The target is a bacterial Trm112 family protein.

Target sequence: MGNVNLDKDLLAILCCPETKQAVHLADEPLIERLNDQVARGELRNKAGQPVKEKLDGGLIRADRKILYPVRDDIPVMLIDEGIPLEPYL

Starting minibinder sequence: MSARERREEREFKRLIRRIIEEDMSDDEIYRELEGMPTDVLRAFARLFLRNAKNFSKKYRDKLQDFYIDLVRILRRRR

Structure prediction before any mutation:
Amino acid sequence: MGNVNLDKDLLAILCCPETKQAVHLADEPLIERLNDQVARGELRNKAGQPVKEKLDGGLIRADRKILYPVRDDIPVMLIDEGIPLEPYL
Amino acid sequence: MSARERREEREFKRLIRRIIEEDMSDDEIYRELEGMPTDVLRAFARLFLRNAKNFSKKYRDKLQDFYIDLVRILRRRR
């Protein structure tokens, strides 16, 4: 299991690169659900591209509309790589 | 910690200090990062995450912009 361990001081620095909203560590059930979609080739990022790499975790924006992937313990805070969550509730 | 890792940490901290104290422009920061080997950029990303507790929140926007550029370059090189 890739258990993402991001401390509070880091989360105080990082915010959504688009809206500046706070981000929080996404819970494991959500990440598992998204990874099921990755395995099916059905998860798409904001750029419309299929997400081909399994997520180790994610940072969910405070409004819960966008998730930014965490890969190899590195938060990928790029607007186009954000994952809109609505289609996968 | 290896001698390479100590050098990378010193270079990382020197760059952070320059970004803040010299008020480096976005173009200057990007140009410095783009010229670095991928392994160094990856080390810098991990050093950023490890040193977050040491950063002043006063410089949050500038430091996040630096981190975003770092990750953007790494993602383009994959």

All structures and binding outcomes described here are computed predictions, not measurements.

Trial 1 makes the replacements K57L and Y67H in the starting binder, for a large predicted gain. In the loop between helices 3 and 4, K57 touches only the target's A12, whereas leucine also reaches I13, a plausible benefit of a nonpolar side chain on a nonpolar patch. On helix 4, H67 keeps the tyrosine's contact with target L14 and its hydrogen bond to the backbone of P75. Binder A52 and F55 also gain contacts, with target D9 and I13 respectively. The credit cannot be divided, and both replacements enter the parent, the best design so far, on which the next trial builds.

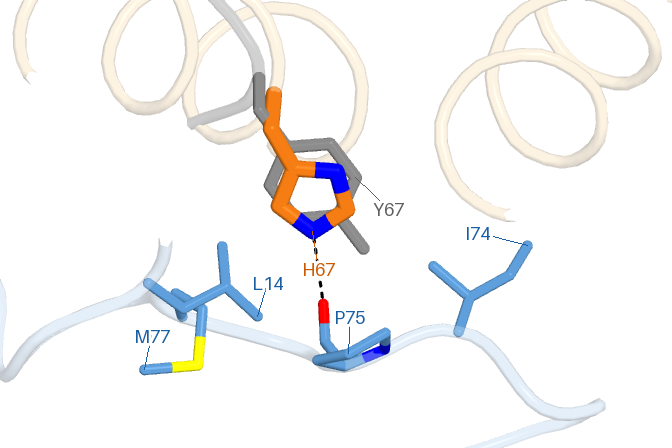
Y67H beside target L14, I74, P75 and M77, with the old side chain in gray, the new one in orange and target residues in blue. Here and below, any dashes link polar atoms that lie close in one sampled model; some don't hold up in repeat predictions, and the text doesn't count them.

Trial 2 tries R72K on helix 4, and the variant is expected to be a weaker binder. Arginine and lysine both carry a positive charge and both rest against target L78, so the contacts do not explain the loss. The parent keeps R72.

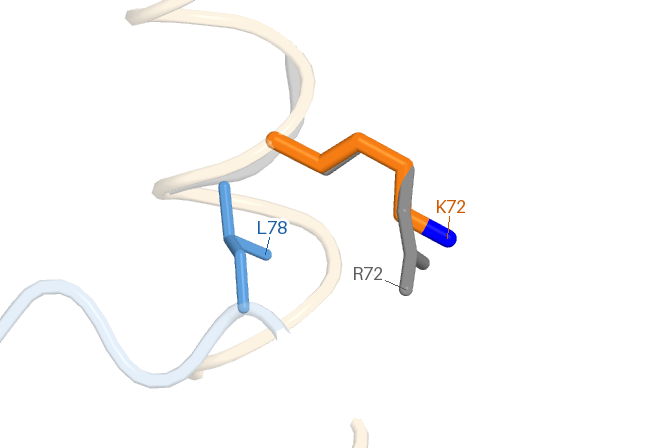
R72K next to target L78.

With L49N on helix 3, trial 3 greatly improves the modelled interface. The leucine lies against target L10 and I74. Asparagine gives up I74 but keeps L10, adds L6 and forms hydrogen bonds to the backbone of N5 and D7. Loops often leave backbone groups free, and a short amide probably suits this one because it can pair with them as leucine cannot. Elsewhere, binder A52 now meets target D7, L63 meets I13 and H67 meets M77. N49 is carried forward.

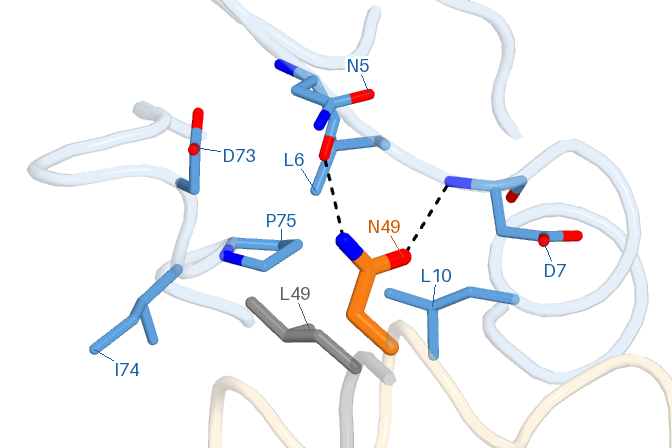
L49N among target N5, L6, D7, L10 and I74.

Trial 4 combines R42S and L57W, producing a large predicted loss. Position 42, on helix 3, has no lasting contact with the target as either residue. In the loop, tryptophan keeps target A12 but loses the leucine's contact with I13. Binder N49 also lets go of target N5, L6 and D7, bonding to the backbone of D73 instead. The bulky ring may shift how the binder sits, though R42S could contribute. Neither is kept.

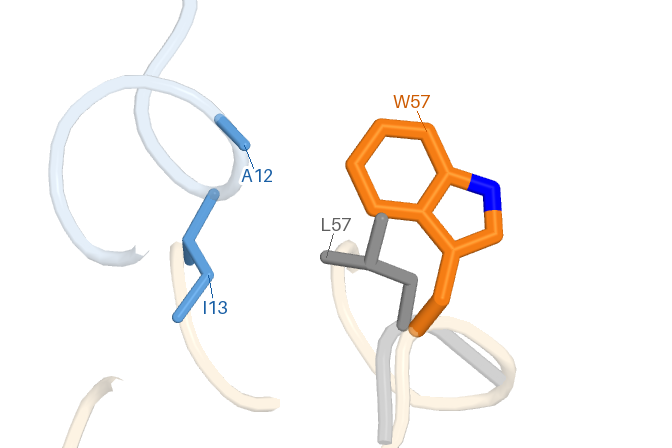
L57W beside target A12 and I13.

In trial 5, A52K is expected to make a much weaker binder. The parent's alanine, on helix 3, sits close against target D7, D9 and L10, and the lysine variant cannot be placed reliably on the target. The aspartates might seem to invite a positive charge, but there is probably too little room for a long side chain. A52 stays.

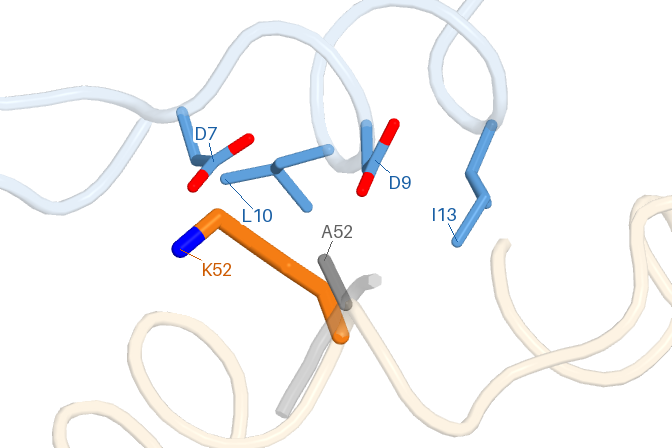
A52K with target D7, D9, L10 and I13.

Trial 6 introduces F48N and F55E, and the modelled interface deteriorates sharply. In the parent, F48 on helix 3 covers target L10, while F55 in the following loop touches I13. The variant has no dependable binding arrangement to inspect. Putting polar groups against these hydrophobic residues is a likely cost, although the two effects cannot be separated. The parent is unchanged.

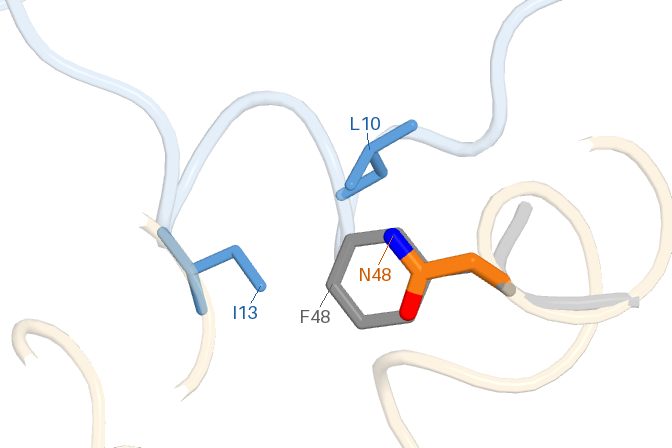
F48N near target L10 and I13.

Trial 7 makes the replacement I68M on helix 4, with a large predicted loss. Isoleucine only grazes target P17, M77 and L78, whereas methionine settles against P17 alone. A longer, more flexible side chain may fit this spot poorly, but so modest a change in contacts does not account for the size of the loss. I68 is retained.

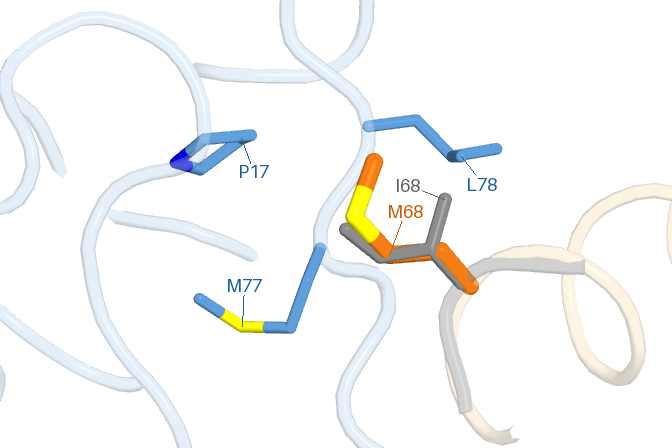
I68M beside target P17, M77 and L78.

Trial 8 pairs K53Y with V71F, and the result is expected to be a far weaker binder. The parent's K53, on helix 3, lies against the target's acidic D9, and its V71, on helix 4, against V76 and L78. With aromatic rings at both positions, the prediction settles on no trustworthy complex. Crowding at 71 or the loss of a positive charge near D9 could be responsible. Both replacements are dropped.

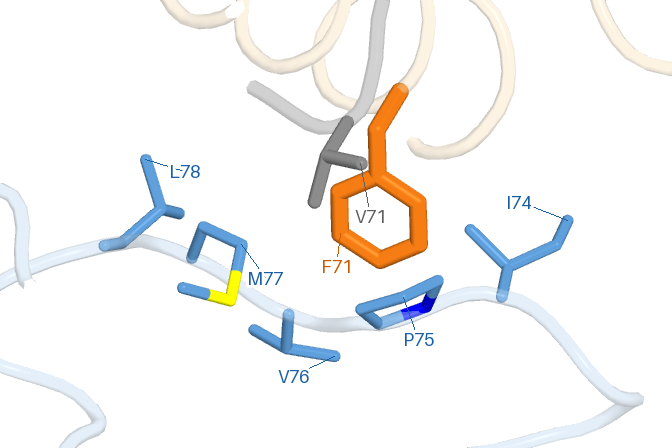
V71F near the target stretch from I74 to L78.

F48Y, A52L, R60K and L63T come together in trial 9, for a large predicted loss. In the parent, F48 touches target L10 and A52 nestles against D7, D9 and L10. On helix 4, L63 and R60 both contact target I13, and R60 hydrogen-bonds to the backbone of A12 and I13. The variant's placement is uncertain. Leucine may crowd position 52, and lysine offers fewer hydrogen-bond donors than arginine, but no single cause can be assigned. None is adopted.

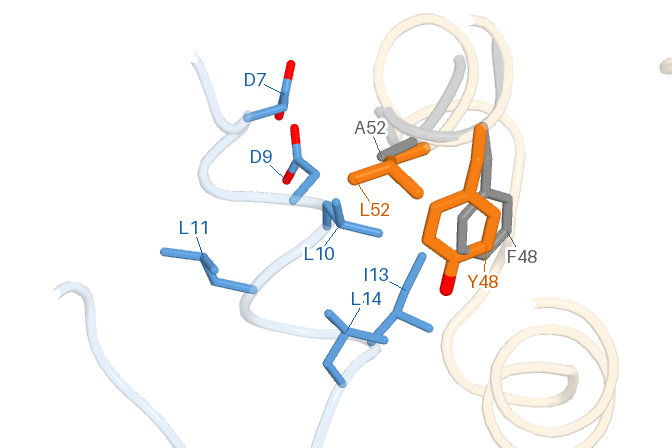
A52L and F48Y, laid onto the parent's pose, with target D7, D9, L10 and I13.

Trial 10 tests Q64M and H67Y on helix 4, and the modelled interface deteriorates greatly. Methionine keeps the glutamine's contacts with target L14 and C15 and adds I13, but cannot make its hydrogen bond to the C15 backbone. Tyrosine keeps L14 and M77 but loses P75, hydrogen bond included. Binder N49 again parts from target N5, L6 and D7. Tyrosine did bond to P75 in the starting design, so its fit seems to depend on the surrounding residues. The parent stands.

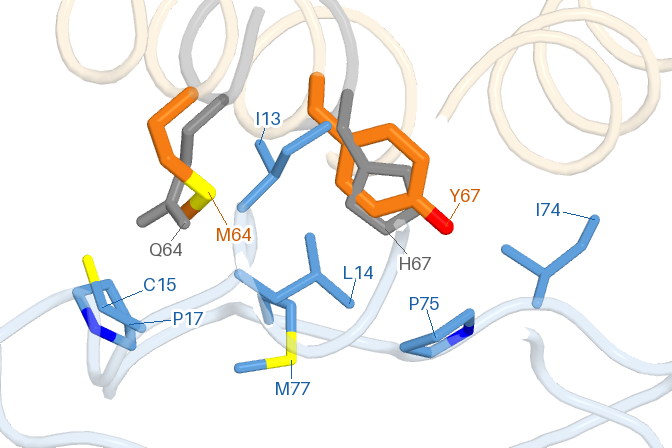
H67Y and Q64M with target I13, L14, C15, P75 and M77.

Trial 11, with A52R and Q64Y, yields a design expected to bind far more weakly. No reliable complex emerges to replace the one in which A52 meets target D7, D9 and L10 and Q64 meets L14 and C15. Every enlargement of position 52 so far has accompanied a large loss, consistent with a tight space, although the ring at 64 may also interfere. Both replacements are discarded.

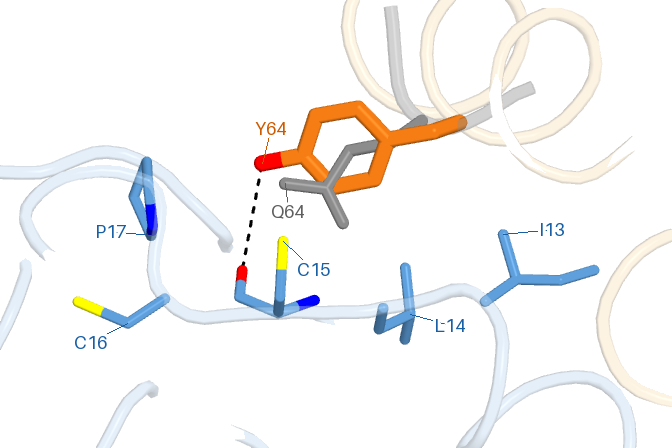
Q64Y near target I13, L14, C15 and P17.

Trial 12 brings R46H to helix 3, and the modelled interface improves. The arginine, which bonded to the backbone of target D72 in the starting design, has no persistent contact in the current parent. Histidine rests against target I74, and its compact ring probably covers that hydrophobic side chain better than a long, mobile arginine does. H46 joins the parent.

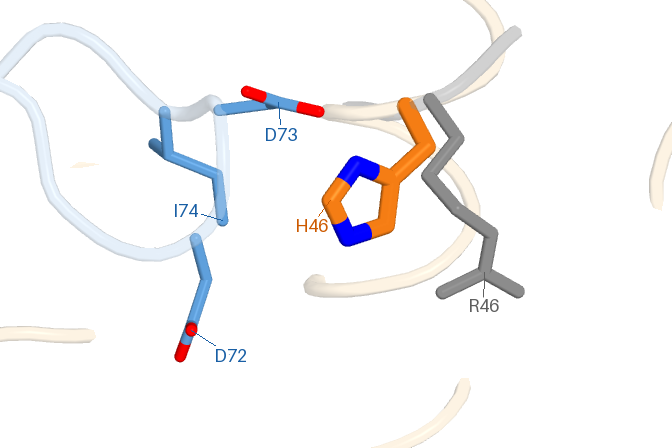
R46H beside target D72, D73 and I74.

In trial 13, A43S and R72K leave predicted binding about the same. Position 43, on helix 3, makes no sustained contact before or after, and lysine lies against target L78 where arginine only brushes it. The loss seen with R72K in trial 2 does not recur with this parent and this pairing. The parent is retained.

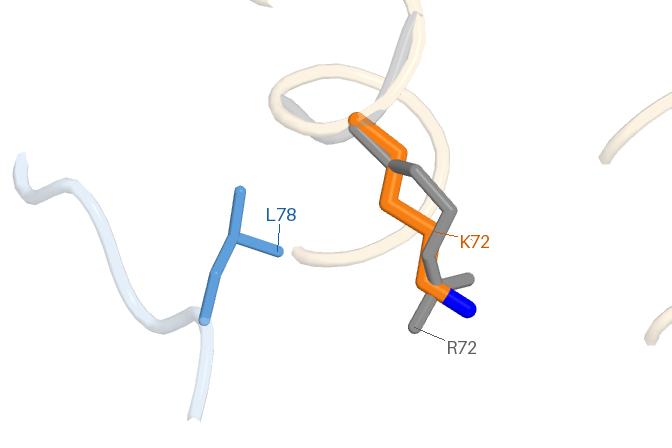
R72K alongside target L78.

Trial 14 makes the conservative replacement K53R, with no appreciable change in the predicted outcome. Arginine preserves the contact with target D9 and adds a salt bridge to D7. A salt bridge exposed to water often yields little net benefit, which may be the case here. K53 remains.

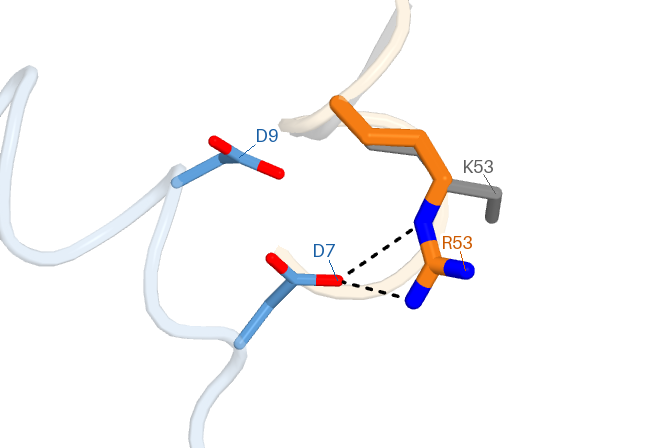
K53R with target D7 and D9.

For A45N on helix 3, trial 15 returns a large predicted loss. The alanine touches target I74, while the asparagine variant finds no well-defined position on the target. A larger, polar side chain probably fits badly against the isoleucine. Unlike N49, it may have no backbone partner to compensate for burying its amide. The parent keeps A45.

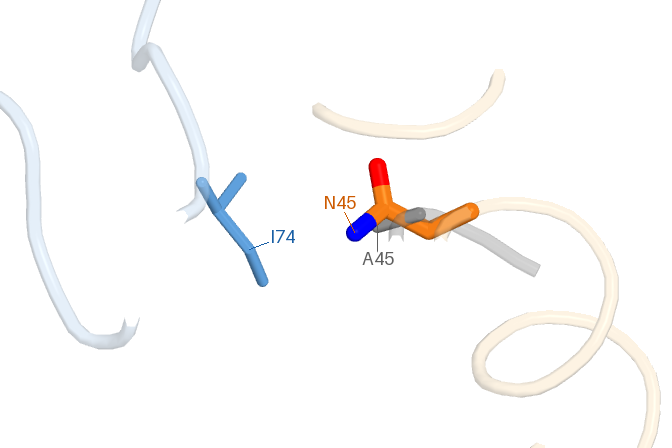
A45N next to target I74.

Trial 16 combines P37S with R72K, and predicted binding is essentially unchanged. Loop position 37 has no stable contact with the target as proline or serine. Lysine again turns a glancing contact with target L78 into a firmer one, to no evident benefit. Neither replacement is carried forward.

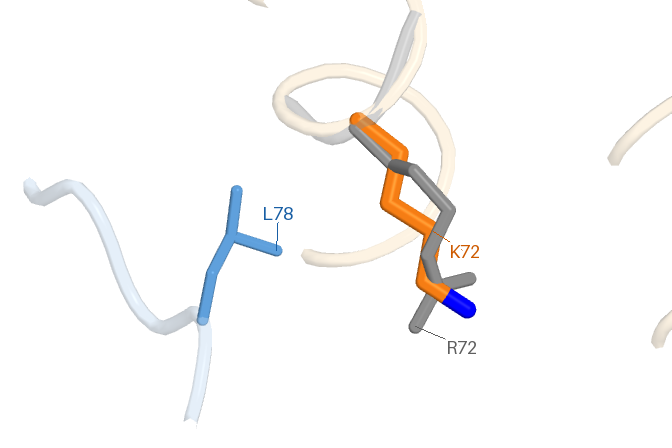
R72K and the nearby target L78.

Trial 17 applies F48I, Q64E, R72K and R78P, giving what is expected to be a much weaker binder. In the parent, F48 covers target L10 and I13, Q64 bonds to the C15 backbone, R72 skims L78, and the terminal R78 forms a salt bridge with target E53. The variant cannot be positioned with confidence. Losing the aromatic ring, putting a charge beside target L14 and C15, or removing the salt bridge could each matter. All are set aside.

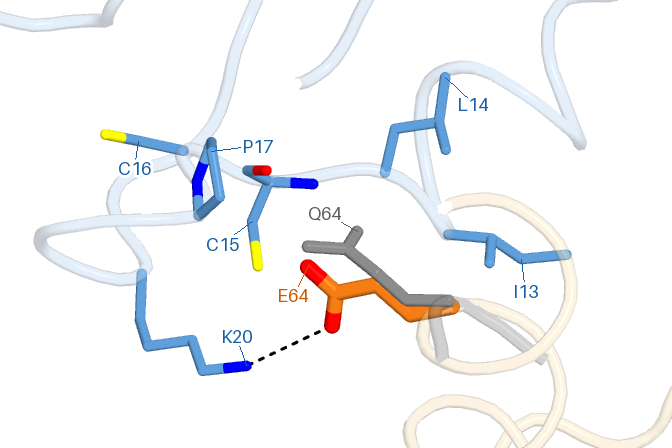
Q64E near target L14, C15, P17 and K20.

With R60M, Q64E, V71I and R75Y, all on helix 4, trial 18 shows a large predicted loss. Its binding geometry is unresolved. Methionine cannot reproduce R60's hydrogen bonds to the backbone of target A12 and I13, nor tyrosine R75's salt bridges to target E53 and E81. Isoleucine adds bulk where valine meets target V76 and L78, and glutamate again brings charge beside C15. The blame cannot be apportioned, and the parent stays.

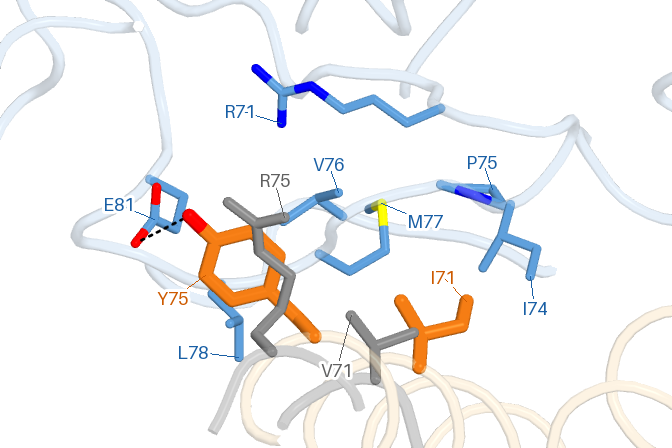
R75Y and V71I with target R71, V76, L78 and E81.

Trial 19 makes F55Y, Q64M, I68V and R72E, and the design is expected to be a stronger binder. Y55 loses the phenylalanine's contact with target I13. M64 stays against L14 and C15 without the glutamine's hydrogen bond, so methionine is acceptable here, in a design that keeps H67. V68 lightly touches M77 and L78 but no longer P17, and E72 skims L78 as the arginine did. Binder R75 presses closer to target E81, while binder R78 approaches the like-charged target R71. Binder A52 loses D7, R60 loses C15, and H67 lies less closely against P75 while still bonding to it. These contacts do not readily explain the gain, and all four replacements are kept as a group.

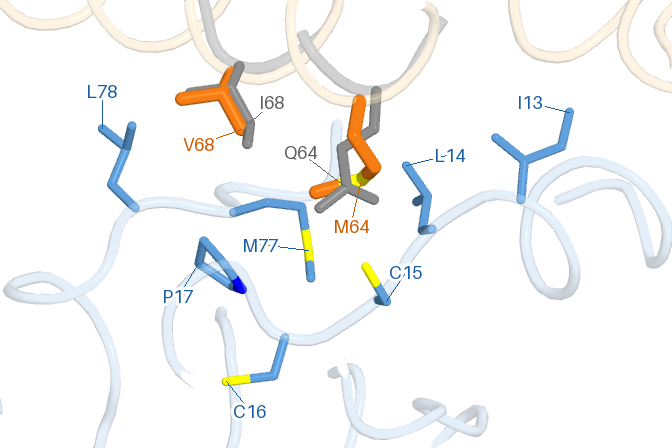
Q64M and I68V with target L14, C15, P17, M77 and L78.

This variant is the best design overall. It carries R46H, L49N, F55Y, K57L, Q64M, Y67H, I68V and R72E, has a confidently modelled interface, and is expected to be a far stronger binder than the starting design.

Final sequence: MSARERREEREFKRLIRRIIEEDMSDDEIYRELEGMPTDVLRAFAHLFNRNAKNYSLKYRDKLMDFHVDLVEILRRRR

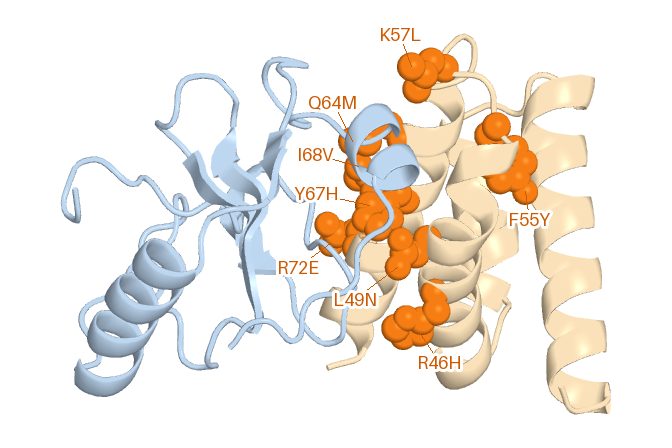
The final complex, with the target in pale blue, the binder in pale orange and the side chains that differ from the start as orange spheres.

For this target, the predictions favor a binder that covers its hydrophobic residues closely and hydrogen-bonds to the backbone around them. Binder F48, L57 and L63 supply nonpolar surface for target L10, A12 and I13, while M64 covers L14 and C15 and V71 meets L78. An asparagine at 49 pairs with the backbone of target N5 and D7, and a histidine at 46 rests on I74. These two are the replacements whose predicted benefit is seen in isolation. R60 and H67 add backbone hydrogen bonds, to target A12 and I13 and to P75 respectively.

The favored design also places positive charge opposite the target's acidic residues: binder R42 with D72, K53 near D9, R75 with D80 and E81, and R78 with E53. An extra salt bridge from position 53 brings no clear predicted gain, and position 72 need not be positive.

The predictions favor keeping alanine at binder positions 45 and 52 and a branched side chain such as isoleucine or valine at 68, since asparagine, lysine and methionine, respectively, each bring a large loss there. With less certainty, because they are tested only alongside other replacements, they argue against bulky rings at 57, 64 and 71, glutamate at 64, and giving up F48, R60, H67 or R75.